# Substitutions in a minibinder against PAI 1

The binder covers a mixed surface of helices, strands and loops on protease synthase and sporulation negative regulatory protein PAI 1 from Bacteroidota. Aromatic patches there lie among charged side chains and exposed backbone.

Target sequence: MNIRPVITTDIALLQAIGKQTFYETFAETNTSKDMEQYLTTSFGTAKIQQELSNPDSLFFFAEEENEVIGYLKLNFASAQTEPQDPNAMEIERIYVLKEFHGSGVGQALYQKAIEVAKERKVSYVWLGVWEKNVRALRFYQKNGFVAFDAHTFVLGSDAQTDILMKLSMF

Starting 80-residue binder: MRVEFELDLSSSPITEHVVAEFENGILRFKLLGKEYETPVSQVKELLDIISDSDNFTPEQVEEAVKKLAIYIMRRYEPRF

Predicted starting complex, target first:
Amino acid sequence: MNIRPVITTDIALLQAIGKQTFYETFAETNTSKDMEQYLTTSFGTAKIQQELSNPDSLFFFAEEENEVIGYLKLNFASAQTEPQDPNAMEIERIYVLKEFHGSGVGQALYQKAIEVAKERKVSYVWLGVWEKNVRALRFYQKNGFVAFDAHTFVLGSDAQTDILMKLSMF
Amino acid sequence: MRVEFELDLSSSPITEHVVAEFENGILRFKLLGKEYETPVSQVKELLDIISDSDNFTPEQVEEAVKKLAIYIMRRYEPRF
Repeated sequence: MNIRPVITTDIALLQAIGKQTFYETFAETNTSKDMEQYLTTSFGTAKIQQELSNPDSLFFFAEEENEVIGYLKLNFASAQTEPQDPNAMEIERIYVLKEFHGSGVGQALYQKAIEVAKERKVSYVWLGVWEKNVRALRFYQKNGFVAFDAHTFVLGSDAQTDILMKLSMF
Repeated sequence: MRVEFELDLSSSPITEHVVAEFENGILRFKLLGKEYETPVSQVKELLDIISDSDNFTPEQVEEAVKKLAIYIMRRYEPRF
């Protein structure tokens, strides 16, 4: 398994892994017609190209036997999804194809994120995680992350809590 | 009120056309095949609005939906 940066010549590969992870995530909650429309017409190469050109966002692939099997998105400065220290780093996404879950790919992508955080000398690494995502909460707690904020909101009849966790780098 | 906009989902290379409706103190919208609703008190909290007015601009409604979309998408992250 290899972890490598995504570059502008990788647009087709990023589109393909993006489509596959989107399908794995949303197919059960959308009609077959809507899914077909999303997968064939809504994934634009122009948007991917714009994202790859943003110096404040970094993408990495996990590759196994010349196949992209997961990816990582890191955000800096104004690319962070919520107001934070401009010198912090956000882990926005760690996605691994479903057939490779539990095979150490997520851990490898996470270790790349920490390597980047050290190279960039960020003040802290942070992320948001849904309170009911117990697996993710345990993973980050084991890696030294601590909760530092939360967002509680109501969607329909359900109260939701999004937990912000951080790892101080210094 | 009815507000329409294009929403870039930062966690996915997709743009969603969103129709949001704000009526009778409830904000309603659909995102990726699911319908959501939230009361005006939550909209004020999301936008840090301390006014007693429930009169929002279309831009404020769009901003509230964008913030909720970030939180909604975190329910599906990380995945490994």

All structures and binding effects are computed rather than measured, and may be mistaken. Each mutant is made from, and compared with, the template, meaning the best design so far.

## 1. E37D/Q42L/Y71H/M73R

Binder Glu37 and Gln42 hydrogen-bond to the target backbone, while Tyr71 and Met73 rest on target Phe153 and Phe26, respectively. The mutant is predicted to be less able to bind. It has no reliable pose, so the cause is unclear.

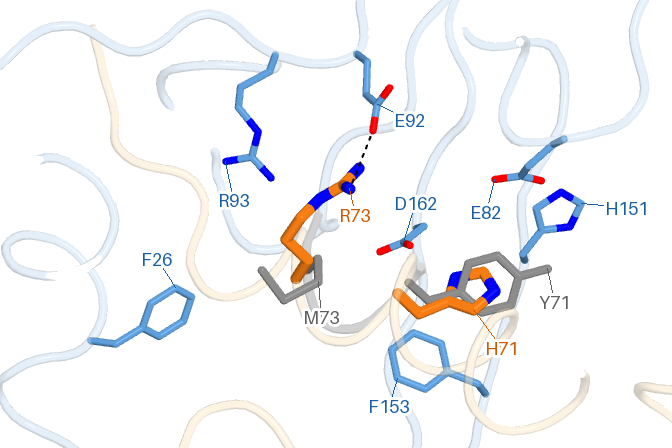
Y71H/M73R near target Phe26 and Phe153, with old side chains gray, new ones orange and target residues blue. In every panel, a dashed line is a polar contact in that particular model; the text goes by what most predictions agree on, which may be fewer bonds.

## 2. S10F/E37A

Binder Ser10 grazes target Lys73, Thr81 and Glu92, and binder Glu37 pairs backbones with target Gly156. Against the template, modelled binding is far weaker. No dependable pose emerges, though phenylalanine may be too bulky for this polar spot.

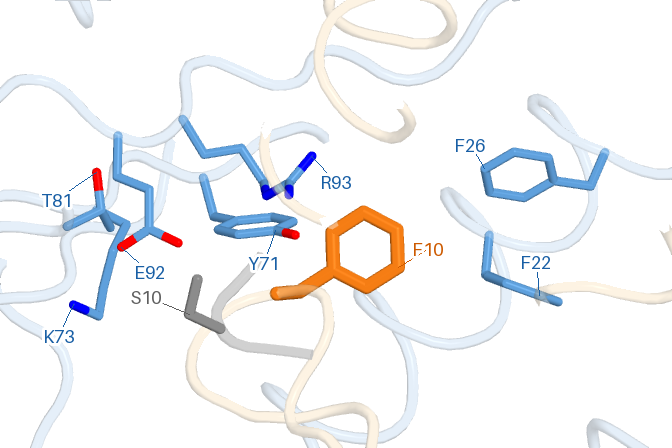
S10F near target Lys73, Thr81 and Glu92.

## 3. S11D/Y71Q/R75F/P78V

Binder Ser11 hydrogen-bonds to target Glu92 and Arg93, while binder Tyr71, Arg75 and Pro78 meet target Phe153, Trp130 and Tyr140, respectively. In the prediction, the mutant greatly underperforms the template. Its placement is uncertain; lost aromatic packing or an acid beside target Glu92 could contribute.

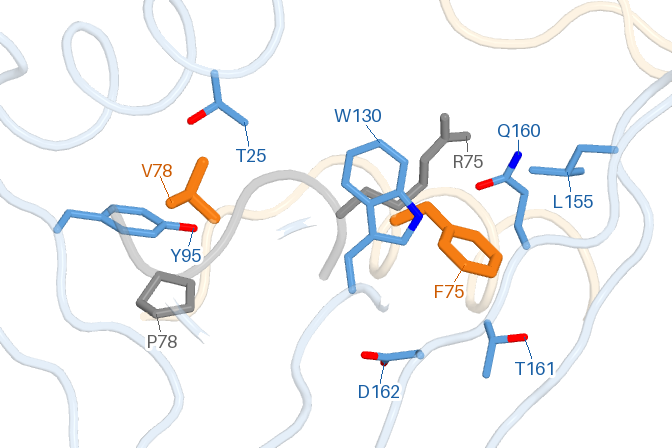
R75F/P78V with target Tyr95, Trp130 and Gln160.

## 4. E16Y/Q42Y/R74K/R75T

Binder Glu16, Gln42 and Arg75 contact target Tyr38, Phe153 and Trp130, respectively, and binder Arg74 forms salt bridges with target Glu82 and Asp162. On this prediction, binding would be about the same, so the template stays.

Lys74 loses the salt bridges and Tyr16 leaves target Tyr38, but binder Tyr42 gains a hydrogen bond to target Thr152 and binder Thr75 reaches target Phe153. Gains and losses may cancel.

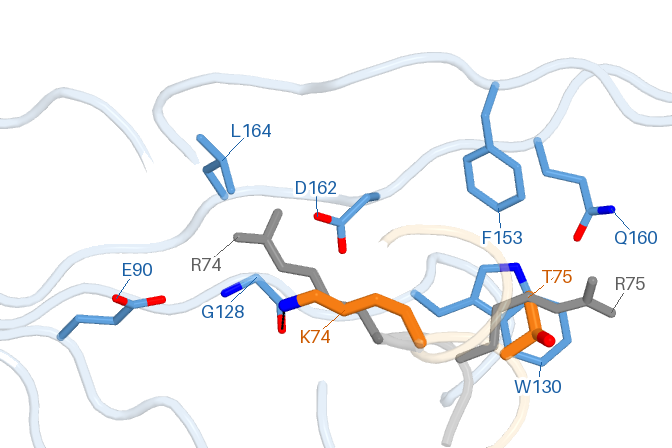
R74K/R75T with target Trp130, Phe153 and Asp162.

## 5. E45H/L68V

Binder Glu45 makes no lasting contact, whereas Leu68 lies against target Phe153. The pair registers as a large loss for predicted binding. The pose is unresolved, but the shorter, β-branched valine may pack less well and destabilize its helix.

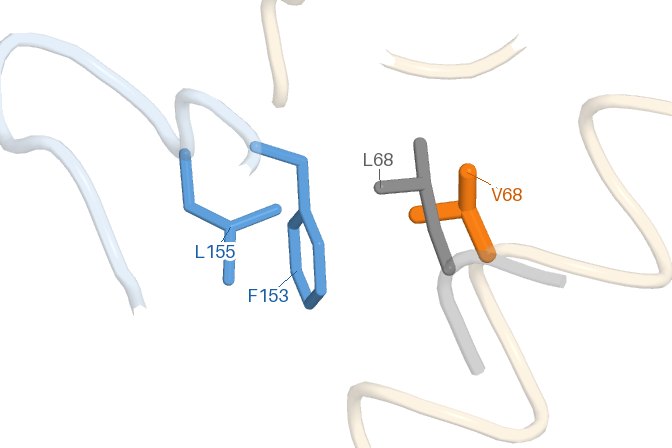
L68V beside target Phe153 and Leu155.

## 6. I14M/P78F

Binder Ile14 sits among target Phe22, Tyr38, Ser42 and Phe43, and Pro78, in the binder's tail, touches target Ala136 and Tyr140. The substitutions are expected to strengthen binding, and both carry forward.

Phe78 reaches a pocket lined by target Ile91, Ile94, Leu127, Val129 and Tyr140, and binder Glu77 now pairs backbones with target Ile94. Met14 makes fewer contacts than isoleucine, so filling the hydrophobic pocket is the likelier benefit, although neither substitution is tested alone.

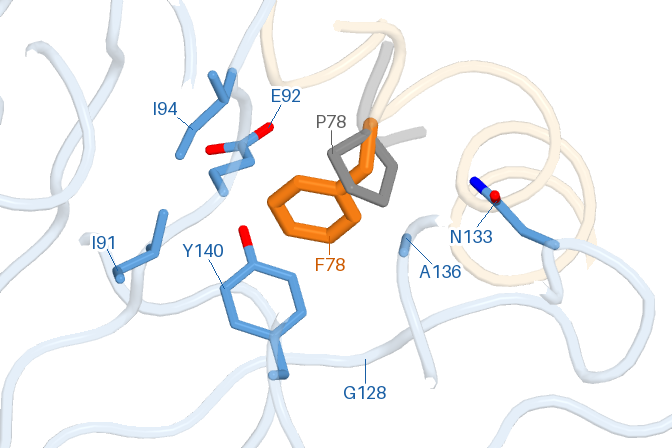
P78F among target Ile91, Ile94 and Tyr140.

## 7. D8S/T38D/Y76H/E77K

Binder Asp8 touches target Lys47, and binder Thr38 hydrogen-bonds to the target Val154 backbone. Binder Tyr76 covers target Thr25 and Phe26, while binder Glu77 forms a salt bridge with target Arg93. The mutant is predicted to be far less able to bind. Without a trustworthy pose, charge reversal and reduced aromatic packing remain only possible causes.

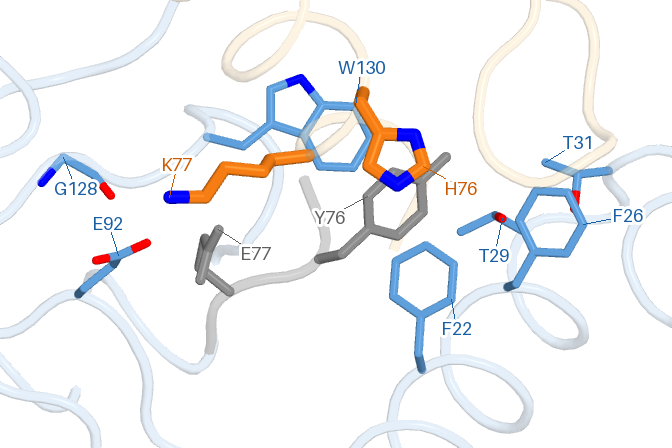
Y76H/E77K laid onto the template's pose, near target Phe26 and Glu92.

## 8. R75Y/E77P/F78L

Binder Arg75 contacts target Trp130 and Gln160; in the binder's tail, Phe78 fills the pocket and Glu77 pairs with target Ile94. Relative to the template, computed binding is far weaker. No clear pose results, but proline lacks the amide hydrogen used in backbone pairing, and leucine would fill less of the pocket.

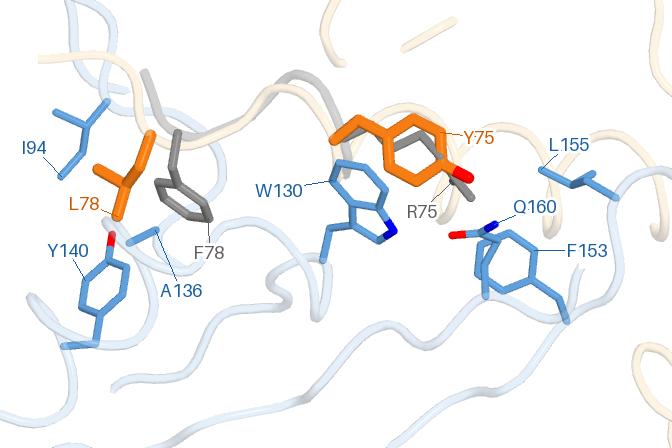
R75Y/F78L with target Ile94, Trp130 and Tyr140.

## 9. D8N/L32M/E77S

Binder Asp8 touches target Lys47, binder Leu32 meets target Phe22 and Tyr38, and binder Glu77 lies near the like-charged target Glu92. The mutant outperforms the template in the prediction and replaces it.

Ser77 keeps the backbone pairing and hydrogen-bonds to the target Glu92 backbone. Binder Met32 contacts target Phe22, Phe26 and Asn30, while binder Asn8 only brushes target Lys47. Relief of charge repulsion plausibly contributes.

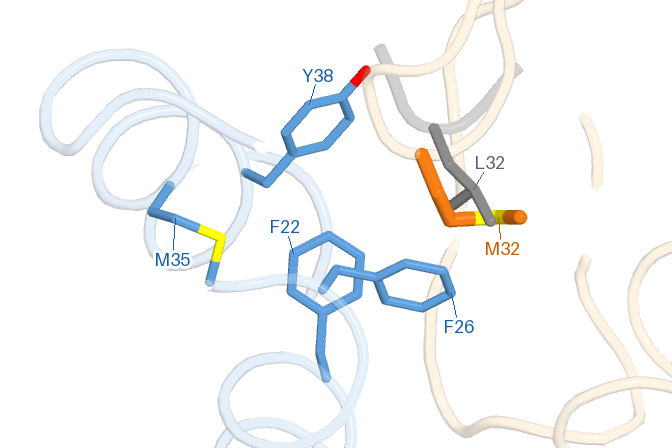
L32M among target Phe22, Phe26 and Tyr38.

## 10. E16D/Y36R

Binder Glu16 hydrogen-bonds to target Tyr38, and binder Tyr36 leans on target Leu155. As modelled, the pair would make binding much weaker, with no settled pose. Mutant 4 tolerates losing Glu16, which casts some suspicion on placing arginine against a hydrophobic side chain.

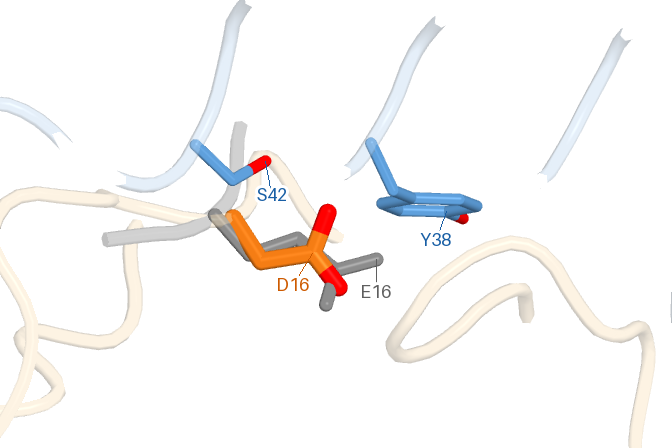
E16D laid onto the template's pose, beside target Tyr38 and Ser42.

## 11. S11H/S77W

Both binder serines hydrogen-bond to target Glu92. Replacing them is a predicted loss for binding. His11 bonds to target Glu51 and Arg93, and binder Trp77 keeps its backbone pairing while resting on target Arg93. Neither retains the bond to target Glu92, suggesting that small side chains fit better here.

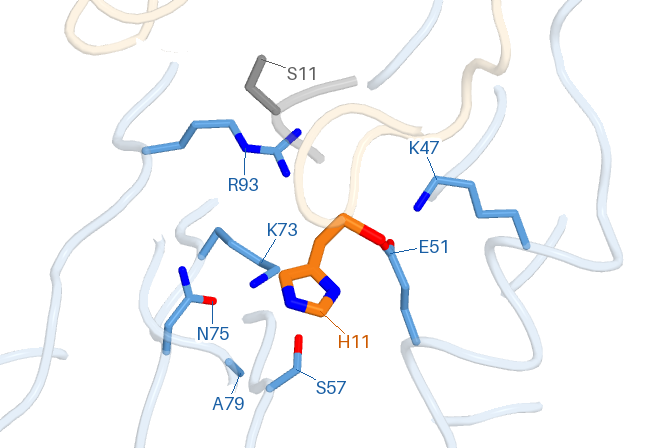
S11H near target Glu51 and Arg93, with the template laid onto the new pose.

## 12. E37N/R74N

Binder Glu37 pairs with target Gly156, while binder Arg74 hydrogen-bonds to target Thr81 and forms a salt bridge with target Glu82. The substitutions are expected to weaken binding greatly.

Asn37 preserves the pairing, but Asn74 reaches only target Asp162. Losing the positive charge in an acidic patch is a likely cause, consistent with lysine being tolerated in mutant 4.

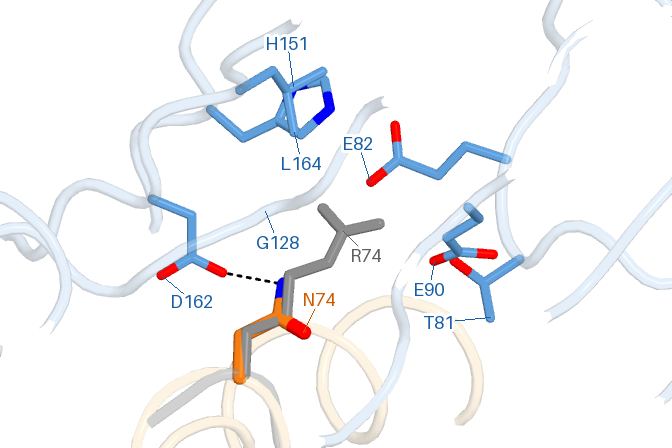
R74N among target Thr81, Glu82, Glu90 and Asp162.

## 13. M32I/E37P

Binder Met32 nestles against target Phe22 and Phe26, and binder Glu37 holds the target Gly156 backbone. The mutant is predicted to be much less able to bind. Its pose is uncertain, although proline could disrupt both the binder strand and its pairing.

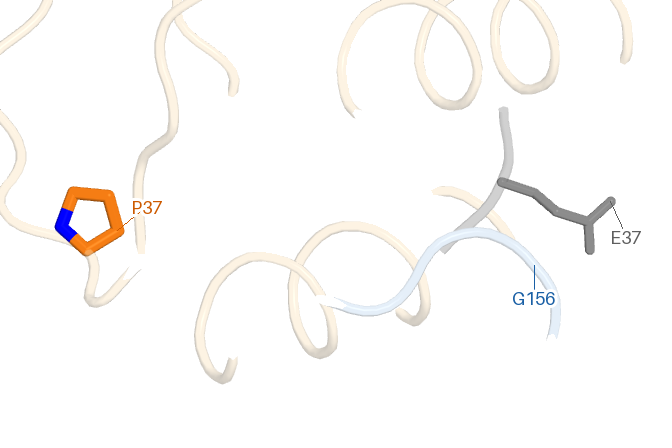
E37P laid onto the template's pose, beside target Gly156.

## 14. P13L/R75M

Binder Pro13 touches target Gly18 and Ile48, and binder Arg75 contacts target Trp130 and Gln160. Against the template, modelled binding is tighter, and both substitutions are kept.

Leu13 extends to target Leu14, Phe59 and Tyr71, while binder Met75 retains target Trp130. Added hydrophobic burial may outweigh the hydrogen bonds lost to target Lys47, Lys73 and Gln160.

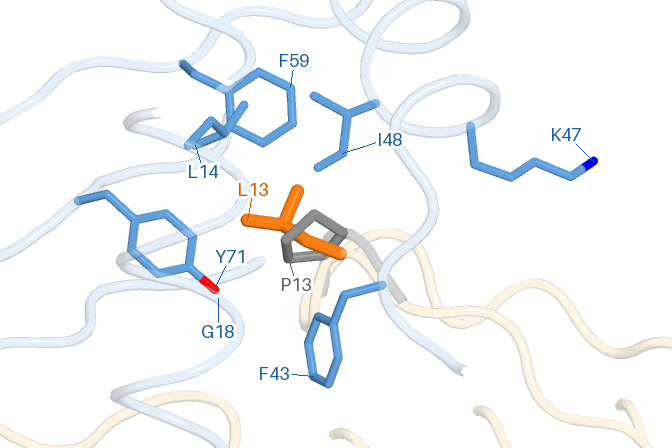
P13L among target Leu14, Gly18, Phe59 and Tyr71.

## 15. S10K/E37W/R79Y

Binder Ser10 and Glu37 hydrogen-bond to target Glu92 and Gly156, respectively. Binder Arg79 contacts target Thr25 and Tyr95 and pairs backbones with target Ile94 and Val96. The mutant falls far below the template in the prediction. It cannot be placed reliably, so crowding by bulkier side chains is only a conjecture.

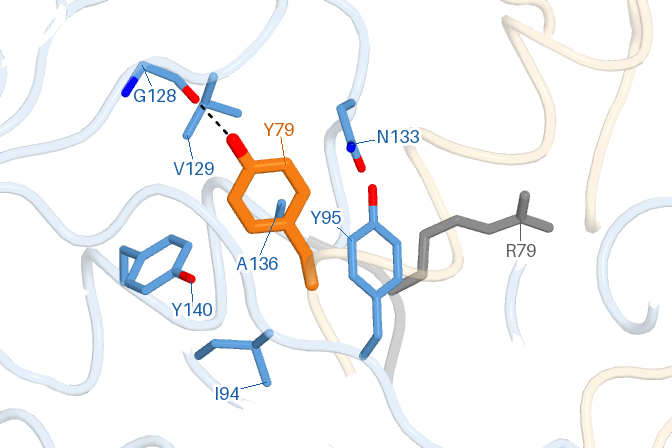
R79Y near target Ile94, Tyr95 and Tyr140.

## 16. S12M/Q42M/E45K/R79E

Binder Ser12, Gln42 and Arg79 hydrogen-bond to target Arg93, Val154 and Thr25, respectively, while binder Glu45 has no steady partner. On this prediction, the substitutions would make binding stronger, and all are retained.

Binder Met12 and Met42 lie against target Arg93 and Phe153, respectively, and binder Lys45 hydrogen-bonds to the target Thr152 backbone. Binder Glu79 loses target Thr25 but keeps its backbone pairing. Binder Leu68 and Met75 add packing around target Phe153 and Leu155, so a closer fit along that strand may explain the gain.

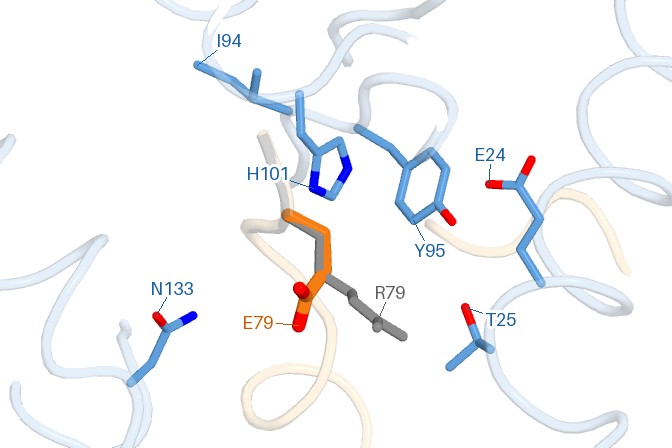
R79E near target Thr25, Ile94 and Tyr95.

## What the predictions favor

Mutant 16 is the best design, with a confidently modelled interface and far better predicted binding than the start. It carries D8N/S12M/P13L/I14M/L32M/Q42M/E45K/R75M/E77S/P78F/R79E.

Final binder: MRVEFELNLSSMLMTEHVVAEFENGILRFKLMGKEYETPVSMVKKLLDIISDSDNFTPEQVEEAVKKLAIYIMRMYSFEF

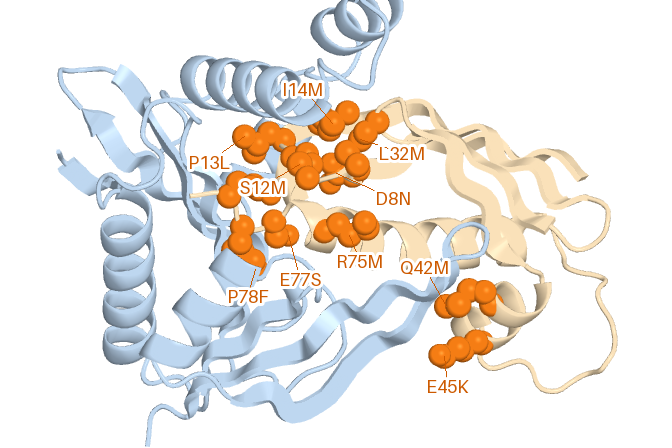
The final complex, with the target pale blue, the binder pale orange and side chains that differ from the start as orange spheres.

Because substitutions come in groups, individual preferences are inferred. The predictions favor phenylalanine at binder position 78 and leucine at 13 to fill hydrophobic pockets, with nonpolar or aromatic side chains at 14, 32 and 76 over the patch around target Phe22 and Phe26. Similar side chains at binder positions 36, 42, 68, 71 and 75 cover target Trp130, Phe153 and Leu155.

They also favor a positive charge at binder position 74, small polar residues at 10, 11 and 77, and intact backbone pairing at 37, 77 and 79. They disfavor proline at 37 or 77, bulk or negative charge beside target Glu92, and shortened or charged side chains against target Phe153 and Leu155. Every mutant replacing binder Glu37 fares worse, so glutamate is the cautious choice there.